A helical binder at this site faced a mixed chemical problem: covering exposed aromatic and methionine side chains on the target's strands while accommodating nearby acidic residues and backbone polar groups. The target was a CENP-V/GFA domain-containing protein from Geminigeraceae, possibly a single domain of it, and the binder was a 64-residue minibinder.

Target sequence: MSSYSCICGKVKVEYSGNPMFVAYCHCVECRKTCAAPYFHGSGFPKDNVKIVNGESTGSFAAKQMPRHFCKDCGTYVYGNAGEFYVLPCGLMDKPPAAQFHIWTSEKAIPVLPEDGLPRFEQGPK

Starting binder: MSRRERRRRFRELRLLVRDAYRMFGSPGEYVVRLWMRVLSAADRAMVQEFLDALDRGERAKVLQ

In silico complex, binder last:
């Protein structure tokens, strides 16, 4: 069992098992969600995730999925992709290594690192 | 595992495959195959059935 919390500590996300995937996403929505040049995210089946003190989250319906944040401190804590959640790896003590890049057509950084990972220019419709 | 439990798991795995395809589009199969590497043999076999159905063009059975 692993966990992370928002900045103020009110919202805690507990997760277990292996991720379904670990990705670097370069899409504009992810970059705006995190105010970052790309997003390091990991998918977990919802049954492997527990949101502790979830009443302290707000959410909004973003184009890709509903996104949840701490109402008190603003930390982005997870996205709800239906049967799985997308967890921000930047909040983890030991983030899993990314397996691929997506939405590289929307990248903010001019040159992607030479990390050998597969790159997908586009994402979902 | 009972027949009821197998049916529940089959549905759970189908919905996870569906939502992976919804999120990733054309890379969806690549993502599902990464996930299969860490599944139990029983779960992997169920997910393989969904991939086989997609290969046969039976998209509605898997993605709706």

The structures were computed rather than measured, as was every effect on binding, which was read from the predicted interface. Each variant was built on and compared with the template, meaning the best design so far. Substitutions always refer to the binder.

## P27V

Pro27, in the binder's second helix, rested against target Phe120. The predicted effect of P27V was favorable for binding. Valine kept that contact and also reached target Ile102, so its branched side chain may have fitted this nonpolar patch better. This variant became the template.

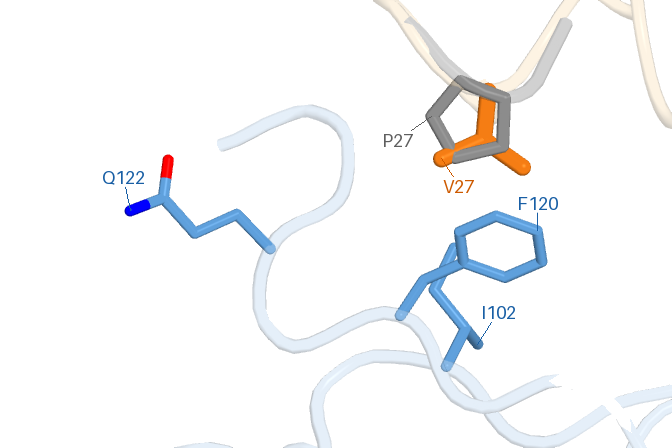
Close-up of P27V with the old side chain in gray, the new one in orange, and target Ile102, Phe120 and Gln122 in blue. The close-ups each come from a single predicted structure, whose polar contacts are dashed; some don't hold up in repeat predictions, and the text doesn't count them.

## D19G+F24I

In the first helix, binder Asp19 hydrogen-bonded to the backbone of target Glu83, despite their like charges, and lay against Glu83 and Phe84. Binder Phe24 contacted target Phe21, Phe100 and Ile102. Next to the template, the D19G+F24I variant was predicted to bind far worse.

Gly19 and Ile24 only grazed the target, neighboring contacts were lost, and a new salt bridge from binder Arg18 to target Glu83 did not compensate. Losing the hydrogen bond, the aromatic ring or both could have been responsible.

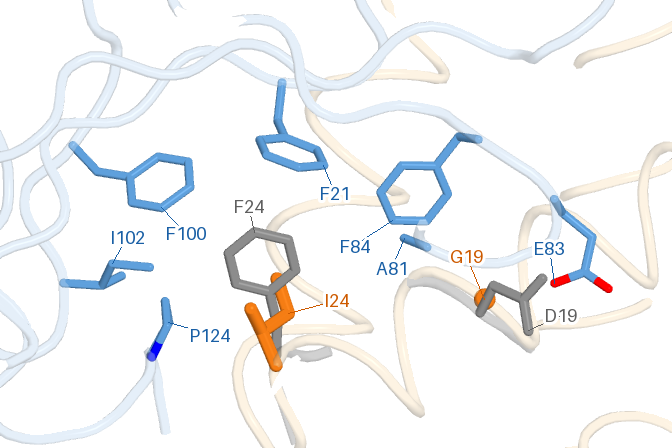
Close-up of D19G+F24I with target Phe21, Glu83, Phe84, Phe100 and Ile102.

## L16F+L34R

Binder Leu16, in the first helix, touched target Met20, Pro45, Glu83 and Phe84, while Leu34, in the second, touched target Gln99 and Phe100. After L16F+L34R, the binder showed a large loss in predicted affinity.

Phe16 kept the same partners, and binder Phe24 gained a backbone hydrogen bond to target Gln122, but Arg34 retained only Gln99. A charged side chain was plausibly a poor cover for Phe100, although the bulkier ring at position 16 may also have contributed.

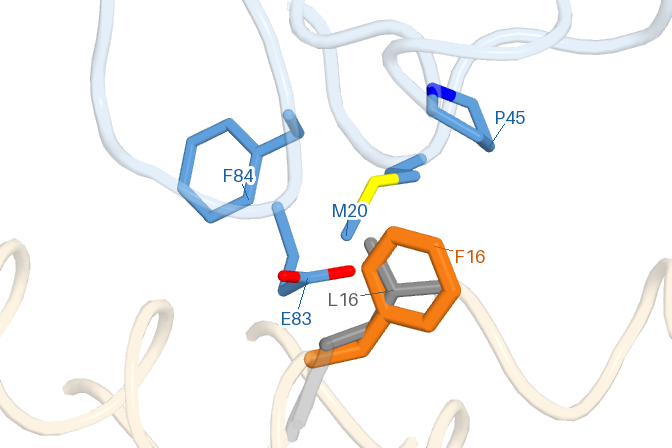
Close-up of L16F with target Met20, Pro45, Glu83 and Phe84.

## E12Y+W35V

Binder Glu12, in the first helix, sat near the like-charged target Asp47, and Trp35, in the second, leaned on target Met20. Judged against the template, E12Y+W35V conferred diminished binding in the prediction.

Tyr12 met target Glu83, and Val35 still touched Met20, adding a hydrogen bond between their backbones. However, binder Leu16, Asp19 and Val38 lost their packing with target Pro45, Glu83 and Asn18, respectively. Either substitution might have shifted the helices enough to outweigh removing the charge repulsion.

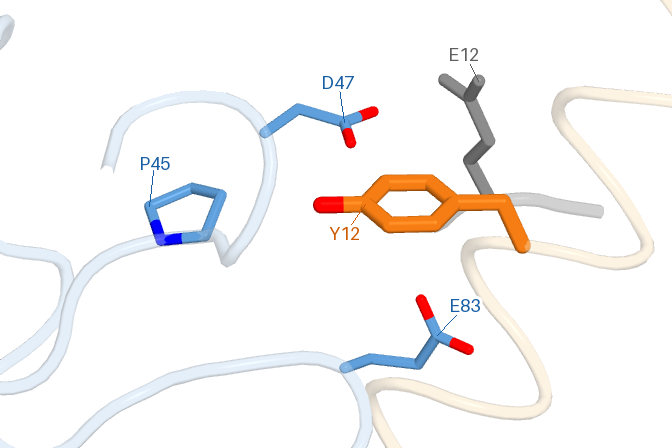
Close-up of E12Y with target Pro45, Asp47 and Glu83.

## F24L+G25L

Binder Phe24 lay among target Phe21, Phe100 and Ile102, and Gly25, in the loop between the helices, just brushed target Pro124. Predicted binding after F24L+G25L deteriorated sharply.

The variant could not be placed reliably on the target, leaving no new contacts to interpret. Leucine may have been a poor replacement for the flat ring, or the turn may have needed glycine's backbone freedom.

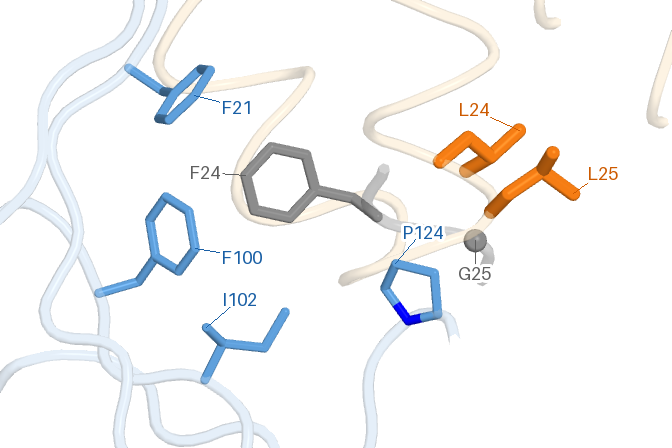
Close-up of F24L+G25L laid onto the template's pose, with target Phe21, Phe100, Ile102 and Pro124.

## A20L+V27D

Binder Ala20, in the first helix, scarcely reached target Phe84, while Val27 touched target Ile102 and Phe120. The computed effect of A20L+V27D was roughly neutral for binding.

Leu20 extended to target Met20, Phe21 and Phe84, whereas Asp27 kept Phe120 but lost Ile102. A gain at one position may have offset a loss at the other, or neither mattered much. The template stayed as it was.

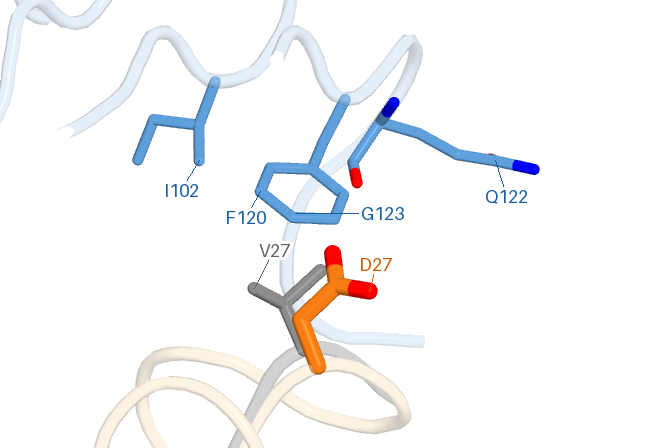
Close-up of V27D with target Ile102, Phe120, Gln122 and Gly123.

## R22K

Binder Arg22, late in the first helix, made only glancing contact with target Pro124. The R22K variant was predicted to bind about as well as the template. Lysine preserved the positive charge and had no persistent target partner, suggesting that this position contributed little. It was not carried forward.

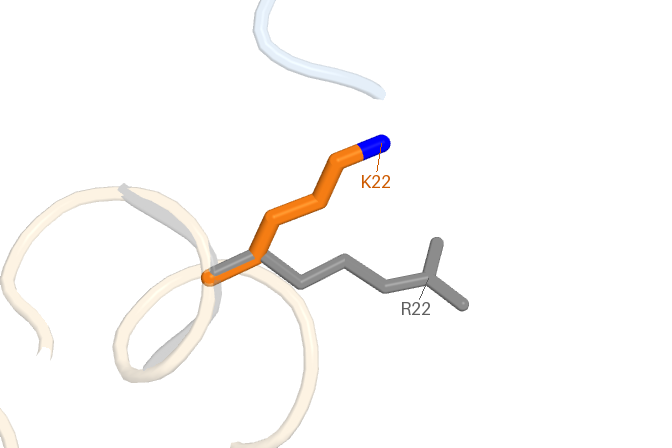
Close-up of R22K, with no target residue near enough to be drawn.

## M23F+V27H

Binder Met23, in the first helix, nestled against target Met65, Phe84 and Val86, and Val27 against target Ile102 and Phe120. After M23F+V27H, the binder showed approximate parity with the template in modelled affinity.

Phe23 kept methionine's partners and added target Gln64 and Ala81. His27 gave up Ile102, stayed on Phe120 and hydrogen-bonded to the backbone of target Gln122. The added contacts brought no clear net benefit, and neither substitution was retained.

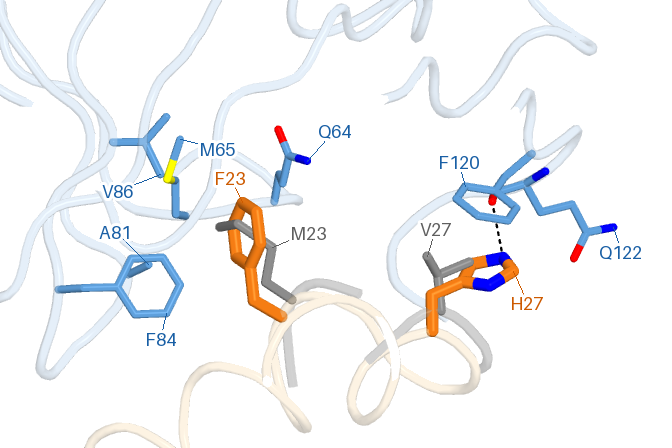
Close-up of M23F+V27H with target Gln64, Met65, Ala81, Phe84, Val86, Phe120 and Gln122.

## D19N+F24T

Binder Asp19 supplied the hydrogen bond to the target's Glu83 backbone, and Phe24 covered target Phe21, Phe100 and Ile102. Judged against the template, D19N+F24T greatly diminished predicted binding.

No trustworthy bound arrangement emerged. Threonine was probably too small and polar to replace the ring, though asparagine may also have been an imperfect stand-in for aspartate. Every replacement of Phe24 so far had fared badly, but always alongside another substitution.

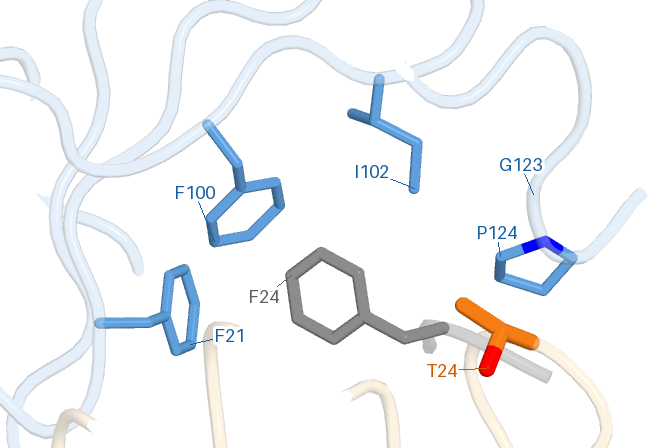
Close-up of F24T laid onto the template's pose, with target Phe21, Phe100, Ile102 and Pro124.

## M23F

This variant changed only binder Met23, which contacted target Met65, Phe84 and Val86. Predicted binding after M23F remained comparable.

The ring touched Met65 and Phe84 and gained target Ala81, but missed Val86, and binder Leu16 lost contact with Phe84. The patch apparently accepted either large nonpolar side chain without favoring the aromatic one. The template kept methionine.

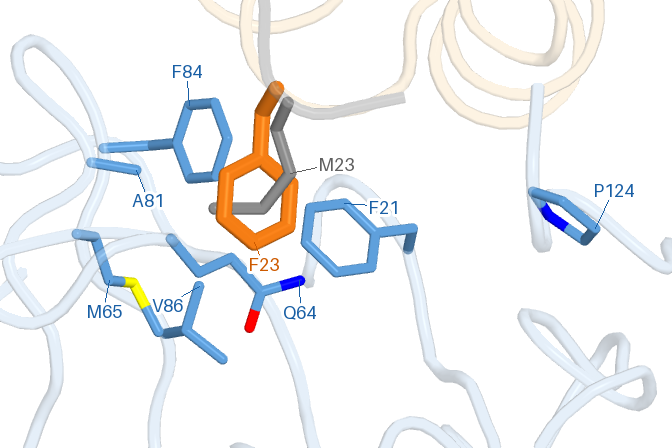
Close-up of M23F with target Met65, Ala81, Phe84 and Val86.

## L16I+V27G

Binder Leu16 touched target Met20, Pro45, Glu83 and Phe84, and Val27 touched target Ile102 and Phe120. The predicted effect of L16I+V27G was favorable for binding, and this variant became the template.

Ile16 retained only Met20 and Pro45, and Gly27 merely skimmed target Pro124. Elsewhere, binder Tyr30 gained target Pro124 and Lys125, and the backbones of binder Trp35 and target Met20 formed a hydrogen bond. Binder Phe24 left target Phe100 and Ile102, and Val31 also left Phe100. The helices seem to have settled into a slightly different fit, for which neither substitution could be credited alone.

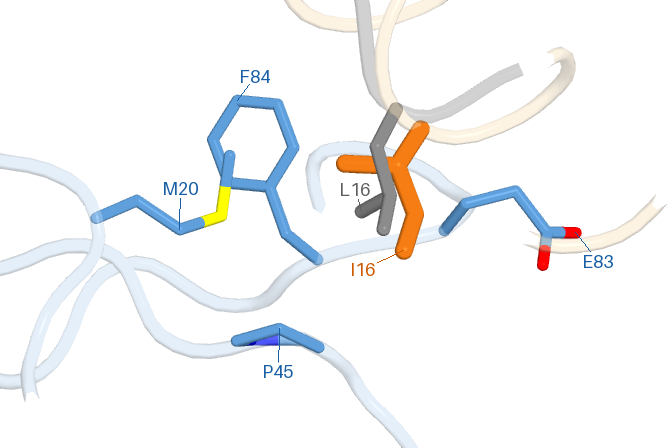
Close-up of L16I with target Met20, Pro45, Glu83 and Phe84.

## I16D

Binder Ile16 sat against target Met20 and Pro45. Next to the template, the I16D variant was expected to bind far worse. Its position on the target could not be established with confidence. A carboxylate was probably costly to bury against these nonpolar residues, particularly with target Glu83 nearby.

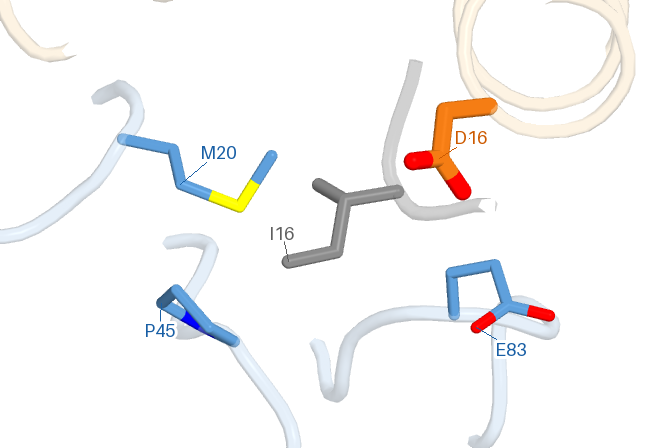
Close-up of I16D with target Met20, Pro45 and Glu83.

## E12Q

Binder Glu12 still lay close to the negative charge of target Asp47. After E12Q, predicted affinity was about level with that of the template. Glutamine replaced the repulsion with a hydrogen bond to Asp47, but water may have screened the charges and competed for the bond, making both unimportant. Glu12 was kept.

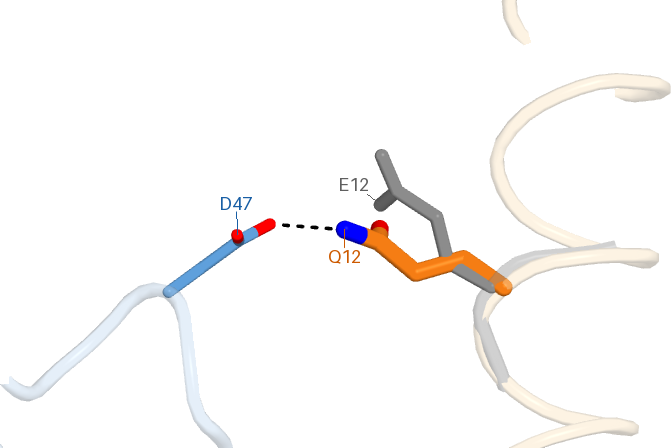
Close-up of E12Q with target Asp47.

## D19L

Binder Asp19 lay against target Glu83 and Phe84 and bonded to the Glu83 backbone. Judged against the template, D19L conferred much weaker predicted binding.

Leucine touched the same residues but could not form the hydrogen bond. Binder Met23 also lost target Met65 and Val86, and the backbone bond between binder Trp35 and target Met20 disappeared. Aspartate's bond had probably helped position the binder, a benefit exceeding any repulsion from Glu83.

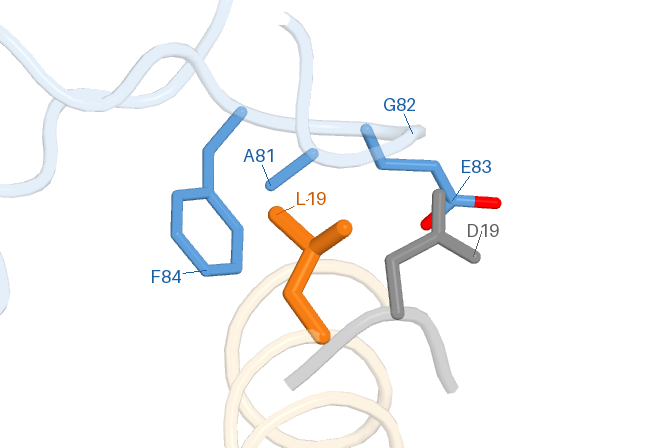
Close-up of D19L with target Ala81, Gly82, Glu83 and Phe84.

## D19I

Here a β-branched side chain replaced binder Asp19, the hydrogen-bond partner of the target's Glu83 backbone. Computed binding after D19I deteriorated markedly.

Isoleucine also rested on target Glu83 and Phe84 without the bond. Binder Met23 slipped off target Val86, and binder Trp35 again lost its backbone bond to target Met20. Similar results from two differently shaped nonpolar residues pointed to the missing polar interaction as the cause.

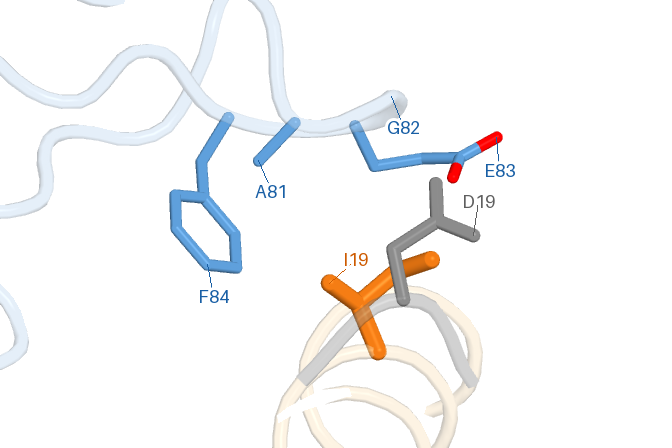
Close-up of D19I with target Ala81, Gly82, Glu83 and Phe84.

## M23P

Binder Met23 spanned target Met65, Phe84 and Val86 from near the end of the first helix. The predicted effect of M23P was strongly unfavorable for binding.

Proline hardly reached Phe84, and binder Tyr30 lost target Lys125. Unlike methionine or phenylalanine, proline was probably too short to cover the patch, and its lack of a backbone NH may have distorted the helix.

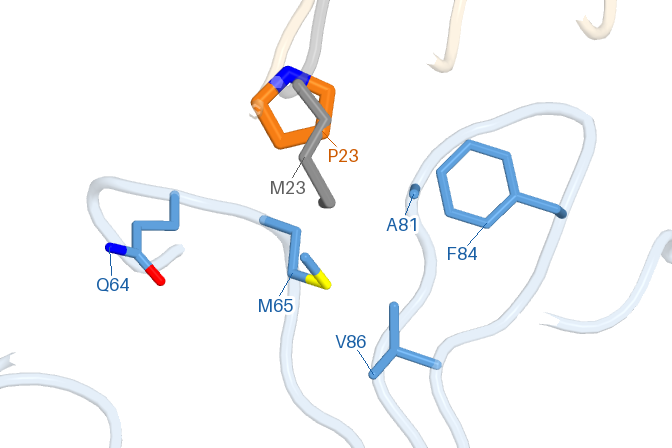
Close-up of M23P with target Met65, Phe84 and Val86.

## What the predictions favored

The best design overall was the L16I+V27G variant, which differed from the start by L16I+P27G. It had a confidently modelled interface and was predicted to bind far better than the starting binder.

Final binder: MSRRERRRRFRELRLIVRDAYRMFGSGGEYVVRLWMRVLSAADRAMVQEFLDALDRGERAKVLQ

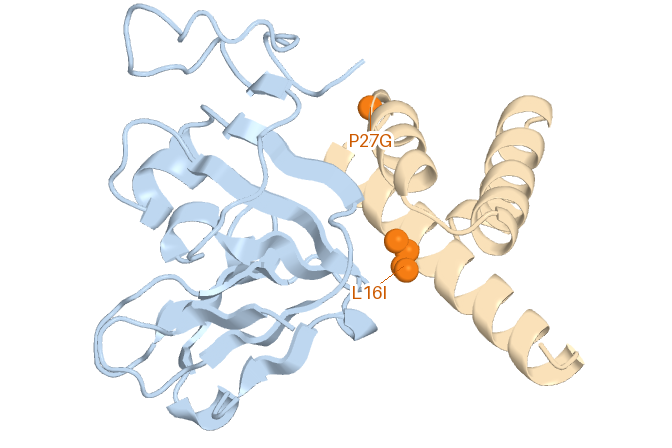
The whole final complex, with the target in pale blue, the binder in pale orange and the side chains that differ from the start as orange spheres.

On the binder's first helix, the predictions favored isoleucine or leucine at position 16 against target Met20 and Pro45, aspartate at 19 bonding to the target's Glu83 backbone, and methionine or phenylalanine at 23 over target Met65 and Phe84. They also favored keeping Phe24 against target Phe21, although that evidence came only from paired substitutions.

On the second helix, binder Tyr30 covered target Phe100, Phe120, Pro124 and Lys125, Val31 met target Phe21, Leu34 met target Gln99 and Phe100, and Trp35 met target Met20. These positions appeared suited to aromatic or aliphatic side chains, but none was varied alone. Binder position 27 was permissive, with glycine in the best combination, and conservative changes at 12 and 22 made little difference.

The predictions argued against aspartate at binder position 16, nonpolar replacements at 19 and proline at 23, and less certainly against smaller side chains at 24 or arginine at 34. Preserving the nonpolar cover and the Asp19 hydrogen bond counted for more than simply adding contacts or removing like charges.